The target was a putative restriction endonuclease domain-containing protein from Acidobacteriota.

Target sequence: MALPQQFLPTISAEQYLEIERFSETRHEFLDGVVYAMAGESPDHSTICYNLSGITHAQLSSKPCRGFSPNMKVRAGIGGLYAYPDLMIVCGEAQFHDEQGDVLLNPTVIFEVLSPSTEKYDRGEKFRRYRTEIESLQDYVLVSQDQLRVEHHHREADGAWSQSEAIGKDGVIVLNSIDCTVPLAEVYRNTEAAK

Starting nanobody, numbered sequentially along the chain: QVQLVETGGGLVQPGGSLRLSCAASGFTFSDSIMGWARQVPGKGLEWVSYILPDGLIFYQDSVKGRFTISRDNAKSTVYLQMNSLKPEDTAVYYCATAEVDLDTGPVSDSWGQGTQVTVSS

Predicted structure:
Amino acid sequence: MALPQQFLPTISAEQYLEIERFSETRHEFLDGVVYAMAGESPDHSTICYNLSGITHAQLSSKPCRGFSPNMKVRAGIGGLYAYPDLMIVCGEAQFHDEQGDVLLNPTVIFEVLSPSTEKYDRGEKFRRYRTEIESLQDYVLVSQDQLRVEHHHREADGAWSQSEAIGKDGVIVLNSIDCTVPLAEVYRNTEAAK
Amino acid sequence: QVQLVETGGGLVQPGGSLRLSCAASGFTFSDSIMGWARQVPGKGLEWVSYILPDGLIFYQDSVKGRFTISRDNAKSTVYLQMNSLKPEDTAVYYCATAEVDLDTGPVSDSWGQGTQVTVSS
Repeated sequence: MALPQQFLPTISAEQYLEIERFSETRHEFLDGVVYAMAGESPDHSTICYNLSGITHAQLSSKPCRGFSPNMKVRAGIGGLYAYPDLMIVCGEAQFHDEQGDVLLNPTVIFEVLSPSTEKYDRGEKFRRYRTEIESLQDYVLVSQDQLRVEHHHREADGAWSQSEAIGKDGVIVLNSIDCTVPLAEVYRNTEAAK
Repeated sequence: QVQLVETGGGLVQPGGSLRLSCAASGFTFSDSIMGWARQVPGKGLEWVSYILPDGLIFYQDSVKGRFTISRDNAKSTVYLQMNSLKPEDTAVYYCATAEVDLDTGPVSDSWGQGTQVTVSS
């Protein structure tokens, strides 16, 4: 007799956080399920560094700050806990609890795409981000194997628009934080730029 | 075809120990979440422990400190070392694997046939 197909090794978000805070490696949480994050390639790492430099330089006169990939984001209580490649918060950062390791209110999220995760980053992850994170104004998806950046922007009526920039002359403009993101700088010193 | 075969169950006195083994085949064991659940008489099916491909481990509170899950990827085998056994640990223990799809989340489980563990004097 076959067992039910309903057994799922699910845990609470609070159990996830308790264990994750002591984990040697990073894991994301989705609806009670924990999964390991893949390691990053050299180009992934370089793009993250470049994105941080581009935004840091332009945010120096604004009430905005960036968070590195070790900061988690929460999208819905008990829903999604993830580690975006870069988050920008304008105004006062709000956190899940006094530990200060789970951000609630990013204004901009950047994700550098990997082949194994890019469908998820475009799909369910973005759906969770846009429905659960009221502060989110821009979601930026950076390809690592070609000079291409997808940009999703929240409009005044709450709808989301989509655009993209392609090639070394491409530029993404983030009006929510008054930043310009030239693709030539995003991809500097990467294999994709060659 | 996924196959999971549990062994190591039996009758043991309170305070004793047992080691359960689960031999797996028909899927890529080293990429899979592996775990144990139990069917306790008078209660539903409950999870006991599971271990992720990278070695991260979760235990139900009632077994933490007494049970130890481990995996041997070379042998495609997951283990459950059960120490300080109590009568309330009496159950049929099932080995399980869970598949997670990043697009849709949890997809399906596959299960073994179970092995009986009985703790009584």

Every structure and outcome described here was computed, and none was measured.

The first design, I33F + Y50K + F58V + P106W, was expected to be a much weaker binder than the start. In CDR2, Tyr50 had rested against the target's Pro9, and Phe58 against its Ile11, Ile19 and Val34. Pro106 in CDR3 had met the target's Leu8 and Val33, while the binder's Ile33 in CDR1 had no lasting partner. The new complex could not be placed reliably. Losing two aromatic rings from a hydrophobic surface was a plausible cause, but no single swap could be blamed.

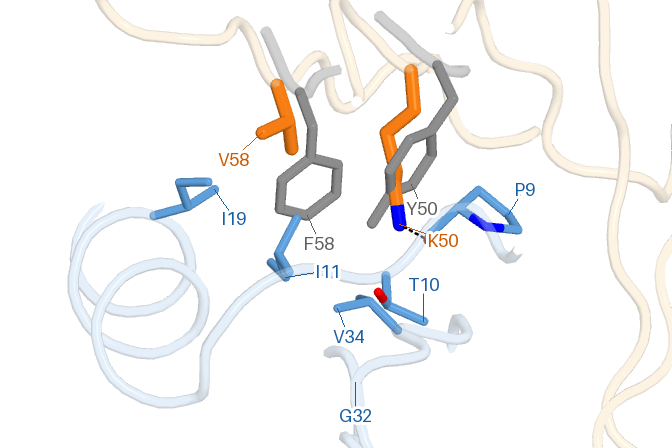
Y50K and F58V near the target's Pro9, Ile11, Ile19 and Val34, with old side chains in gray, new ones in orange and target residues in blue. Throughout, dashed lines are the polar contacts of just the one model drawn; the text counts only contacts that most of the models share.

L56E alone made binding far less likely, by the model. Leu56 in CDR2 had lain against the target's Ile19, in a helix, and His27, in a strand. With glutamate there, no dependable pose emerged. Presumably this version of the binder could not accommodate a charge in place of that nonpolar contact.

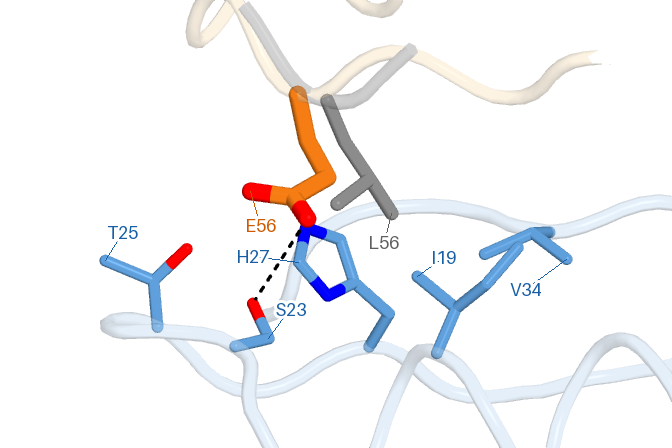
L56E beside the target's Ile19, Ser23, Thr25 and His27.

With V107L, predicted binding was essentially unchanged. Neither side chain at this CDR3 position held a steady contact. The binder's Leu102 picked up the target's Thr117, and its Asp109 reached Gln5 and Gln6, but the start remained the incumbent.

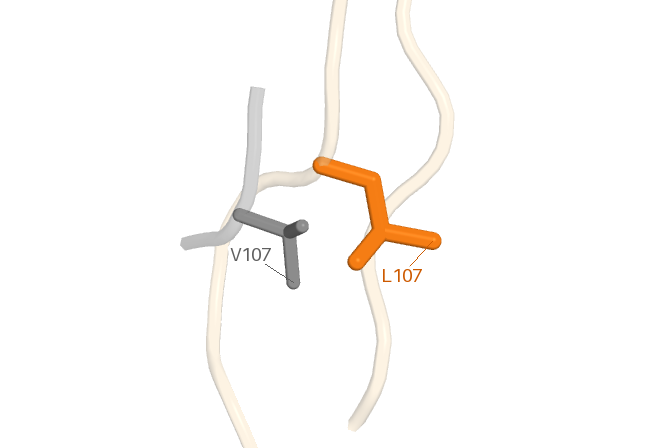
V107L, with no target residue close enough to be drawn.

L56D + F58L + A96G + L102Y was much less likely to bind, by the model. All four positions had been in contact: Leu56 and Phe58 around the target's Ile19, Ala96 with its Phe7, and Leu102 with its Tyr35 and Tyr120. The model found no convincing arrangement afterwards, so the effects could not be separated.

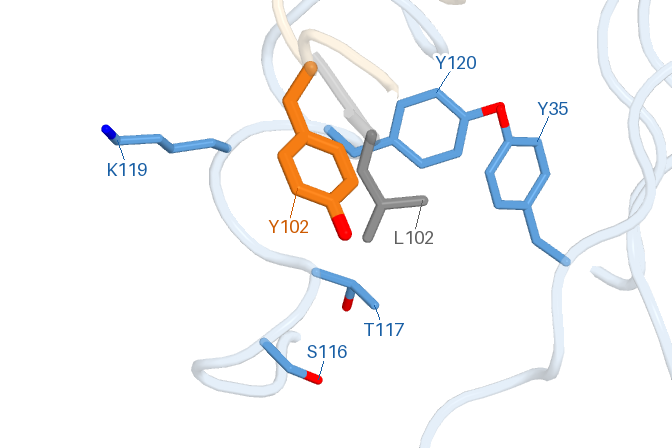
L102Y near the target's Tyr35, Thr117, Lys119 and Tyr120.

Next came L52F + A98Y + V100L + V107L, which was expected to be a stronger binder and became the incumbent. Leu52 in CDR2 had touched only the target's Val34, whereas Phe52 spanned His27, Val34 and Ala36. In CDR3, Tyr98 reached the target's Pro9 where alanine had reached nothing, and position 100 traded the target's Val33 for Tyr35. Leu107 still had no regular partner.

The framework adjusted too. The binder's Leu45 met the target's Phe7 as Ala37 and Ala96 left it, and Trp47 and the Tyr59 backbone formed hydrogen bonds to the target's Thr10 backbone and Gln15, respectively. Larger side chains probably covered the hydrophobic strand surface better, though the credit belonged to the group.

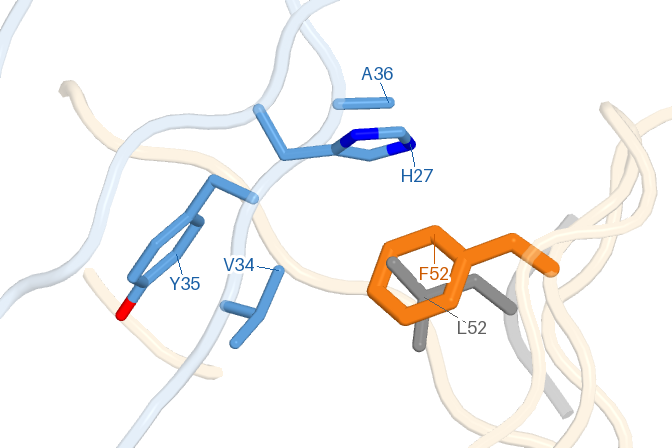
L52F against the target's His27, Val34, Tyr35 and Ala36.

Adding P106R made binding more likely, by the model, and the swap was kept. Pro106 had leaned on the target's Leu8, yet the arginine made no persistent contact. Elsewhere, the binder's Lys64 formed a salt bridge with the target's Glu18, Tyr98 reached Val33, and Trp47 exchanged Phe7 for Gln15, while the Tyr59 hydrogen bond was lost. Removing the rigid proline may have let CDR3 settle differently.

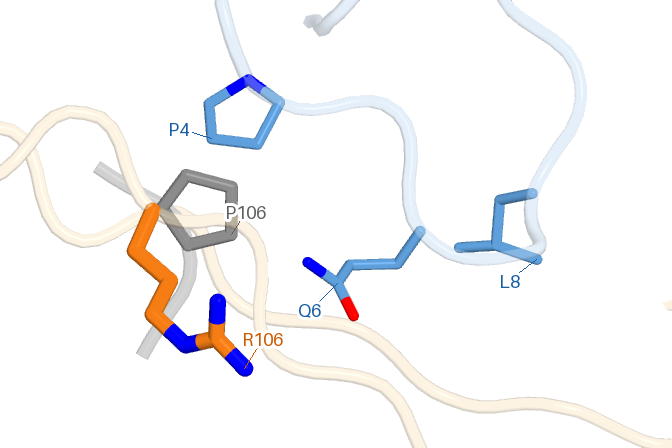
P106R near the target's Pro4, Gln6 and Leu8.

S108T was expected to give a stronger binder as well, and joined the incumbent. Neither serine nor threonine at this CDR3 position engaged the target steadily, so the contacts left the gain unexplained.

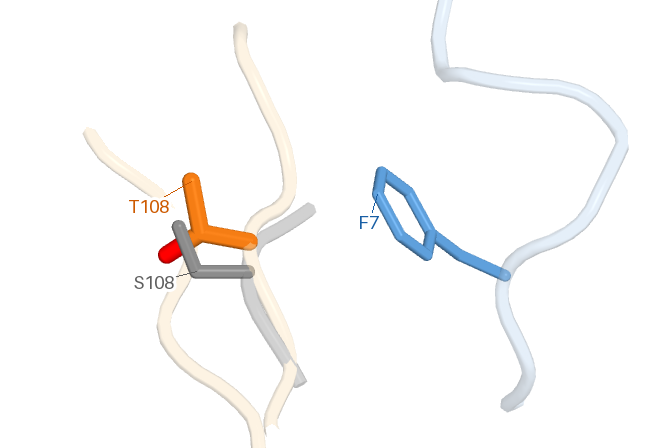
S108T near the target's Phe7.

The design with Y50M + Y98M was expected to be a far weaker binder. Tyr98 had touched the target's Pro9 and Val33 and hydrogen-bonded to the backbone of Val34, whereas Met98 only grazed Pro9. Position 50 moved from the target's Pro9 to Ile11, and the pose shifted, with the binder's Trp47 sliding from Thr10 and Ile11 to Pro9. Methionine has neither a ring nor a hydroxyl, so it probably could not anchor the strand edge as Tyr98 had, although the other swap may have contributed.

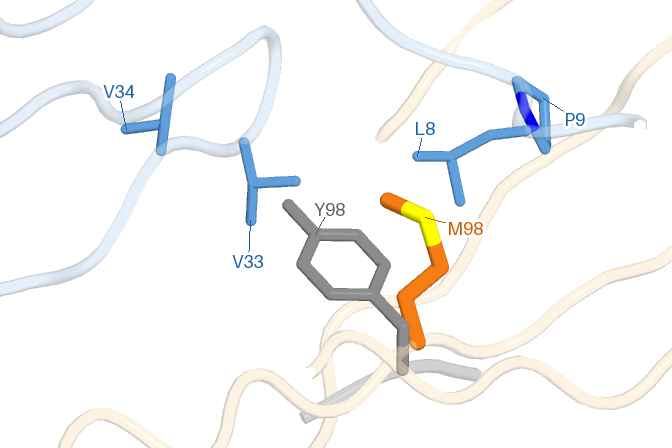
Y98M near the target's Leu8, Pro9, Val33 and Val34.

D54N left the design far less likely to bind, by the model. Asp54 in CDR2 had hydrogen-bonded to the target's Thr25 and His27, and asparagine kept those bonds. The only contact lost was between the binder's Phe58 and the target's Tyr16. This suggested that the charge mattered, since a carboxylate generally accepts stronger hydrogen bonds than an amide.

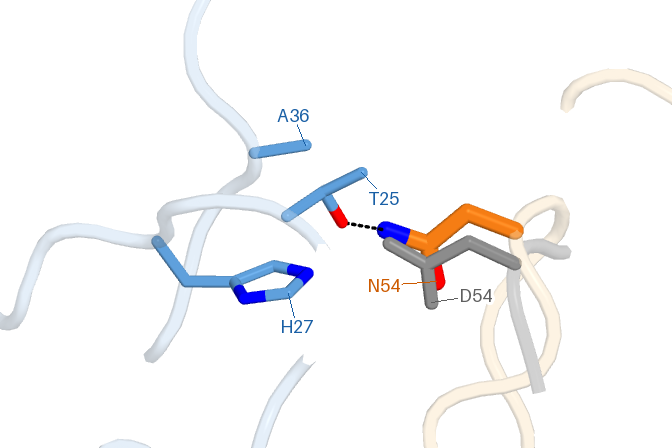
D54N beside the target's Thr25, His27 and Ala36.

L56E, now made on the current incumbent, was expected to yield a much weaker binder. The glutamate stayed against the target's His27 but left Ile19 and hydrogen-bonded to Ser23. The salt bridge from the binder's Lys64 to the target's Glu18 also disappeared. In this setting, the new polar contact apparently did not repay those losses.

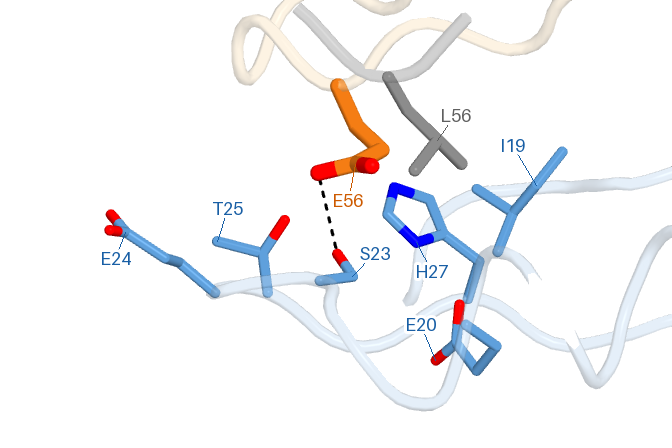
L56E among the target's Ile19, Glu20, Ser23, Glu24, Thr25 and His27.

By the model, I57S + E99D was less likely to bind. Position 57 in CDR2 only brushed the target's Ile19 before and after, and position 99 in CDR3 had no stable partner either way. The changes lay elsewhere. The binder's Phe58, Lys64 and Tyr98 lost the target's Tyr16, Glu18 and Val33, respectively. Its Trp47 gained Pro9, Phe52 gained Tyr35, and Asp103 hydrogen-bonded to the Tyr120 backbone.

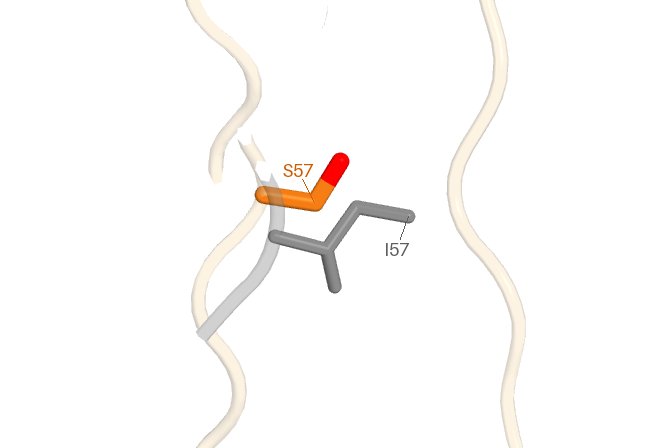
I57S, with no target residue near enough to be shown.

On its own, I57S was expected to be a far weaker binder than the incumbent. Its contact with the target's Ile19 was again marginal, and the same distant contacts were lost. The serine therefore seemed responsible for the previous decline, which E99D may have softened. The branched isoleucine perhaps supported the shape of CDR2 between Leu56 and Phe58.

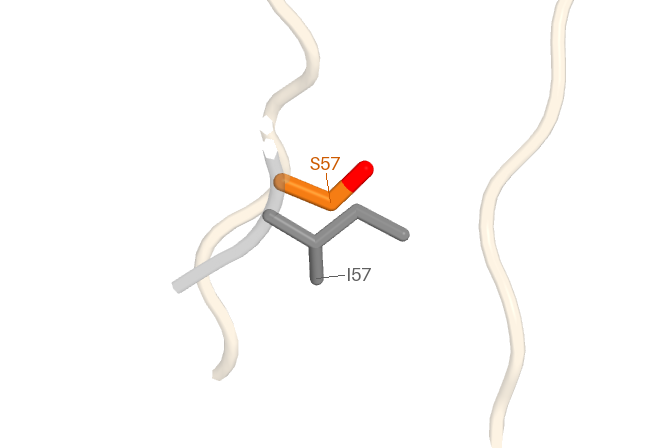
I57S as a single swap, with no target residue within drawing range.

For L56M + Y98T + L100F + T108S, the model made binding much less likely. Met56 added the target's Glu20 to Ile19 and His27, and Phe100 added Leu30 to Val33 and Tyr35. Thr98, however, reached only the target's Leu8, giving up Pro9, Val33 and the hydrogen bond to Val34. The binder's Trp47 also lost the target's Thr10 and Ile11. Removing Tyr98 was a reasonable suspect, but this design also undid the earlier S108T, at a position that still made no steady contact.

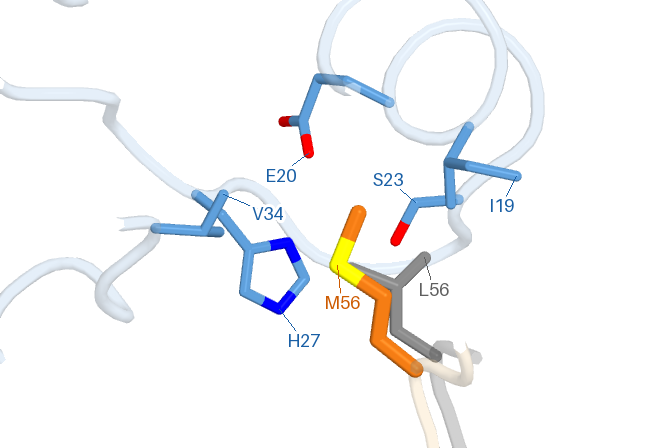
L56M near the target's Ile19, Glu20, Ser23, His27 and Val34.

I33L was expected to produce a far weaker binder. The binder's Ile33 had just skimmed the target's Val34, and leucine had no consistent contact. Tyr98 also lost its hydrogen bond to the Val34 backbone. Position 33 may have acted through its neighbours, with leucine's different branching disturbing the tyrosine.

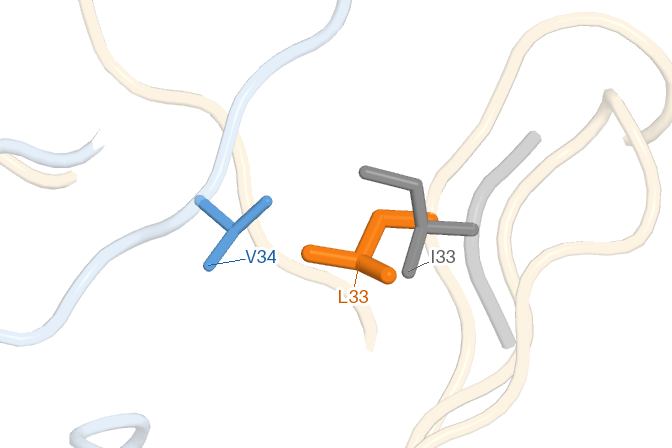
I33L near the target's Val34.

I33T + L56E was more likely to bind, by the model, and replaced the incumbent. Thr33 lost the faint contact with the target's Val34, but Tyr98 kept its hydrogen bond there. Glu56 left the target's Ile19 to lie along Ser23, Glu24 and His27, hydrogen-bonding to the Glu24 backbone. The pose shifted: the binder's Leu45 and Trp47 met the target's Pro9, and Gln60 hydrogen-bonded to Gln15. Meanwhile Tyr50 left Pro9, Phe58 left Ile11, and Trp47 lost its bond to Thr10.

Since L56E alone had been unfavorable on the same incumbent, the outcome depended on Thr33. Being smaller than isoleucine but similarly branched, threonine may have allowed a pose that suited the glutamate. I33T was never tried alone, so whether Glu56 helped or was merely tolerated remained open.

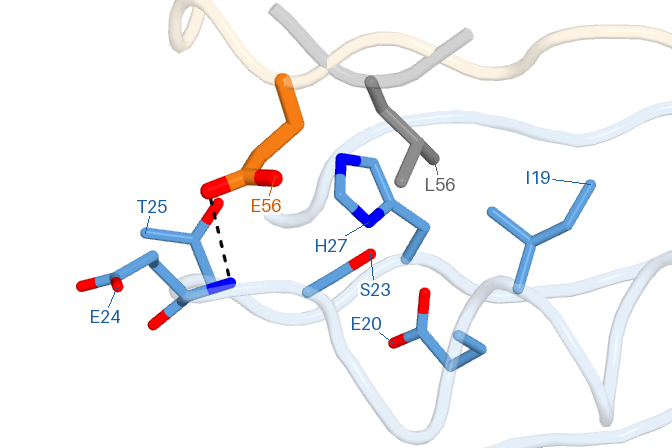
L56E, made together with I33T, near the target's Ile19, Ser23, Glu24, Thr25 and His27.

That design was the best of the run, carrying I33T + L52F + L56E + A98Y + V100L + P106R + V107L + S108T. It was expected to be a much stronger binder than the start, and its interface was modelled with confidence.

Final sequence: QVQLVETGGGLVQPGGSLRLSCAASGFTFSDSTMGWARQVPGKGLEWVSYIFPDGEIFYQDSVKGRFTISRDNAKSTVYLQMNSLKPEDTAVYYCATYELDLDTGRLTDSWGQGTQVTVSS

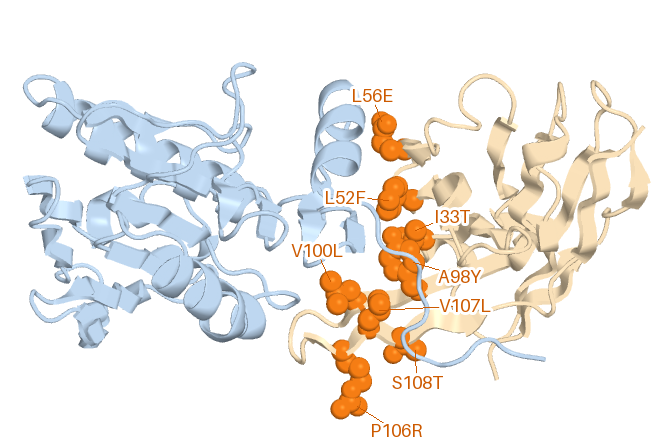
The final complex, with the target in pale blue, the binder in pale orange and side chains that differ from the start as orange spheres.

Overall, the predictions favored large hydrophobic side chains over the target's Val33 to Tyr35 strand and its surroundings. In the best design, the binder's Phe52 covered His27 and Val34, Phe58 covered Tyr16, Ile19 and Val34, and Leu100 covered Leu30, Val33 and Tyr35. Tyr98 combined nonpolar contact with a hydrogen bond to the strand's backbone. The binder's Leu45, Trp47, Tyr50, Tyr94, Leu107 and Trp111 cradled the target's N-terminal loop from Leu3 to Ile11, while Leu102 and Asp103 held the helix at Lys119 and Tyr120.

Near the target's Thr25 and His27, the model preferred a charged aspartate at binder position 54. At 56 it favored leucine over glutamate while Ile33 was present, and accepted glutamate only alongside Thr33. It also favored Ile57, Arg106 and Thr108 despite their scant direct contact. The predictions argued against asparagine at 54, serine at 57 and leucine at 33 and, less directly because those swaps came in groups, against removing the aromatic rings at 50, 58 and 98.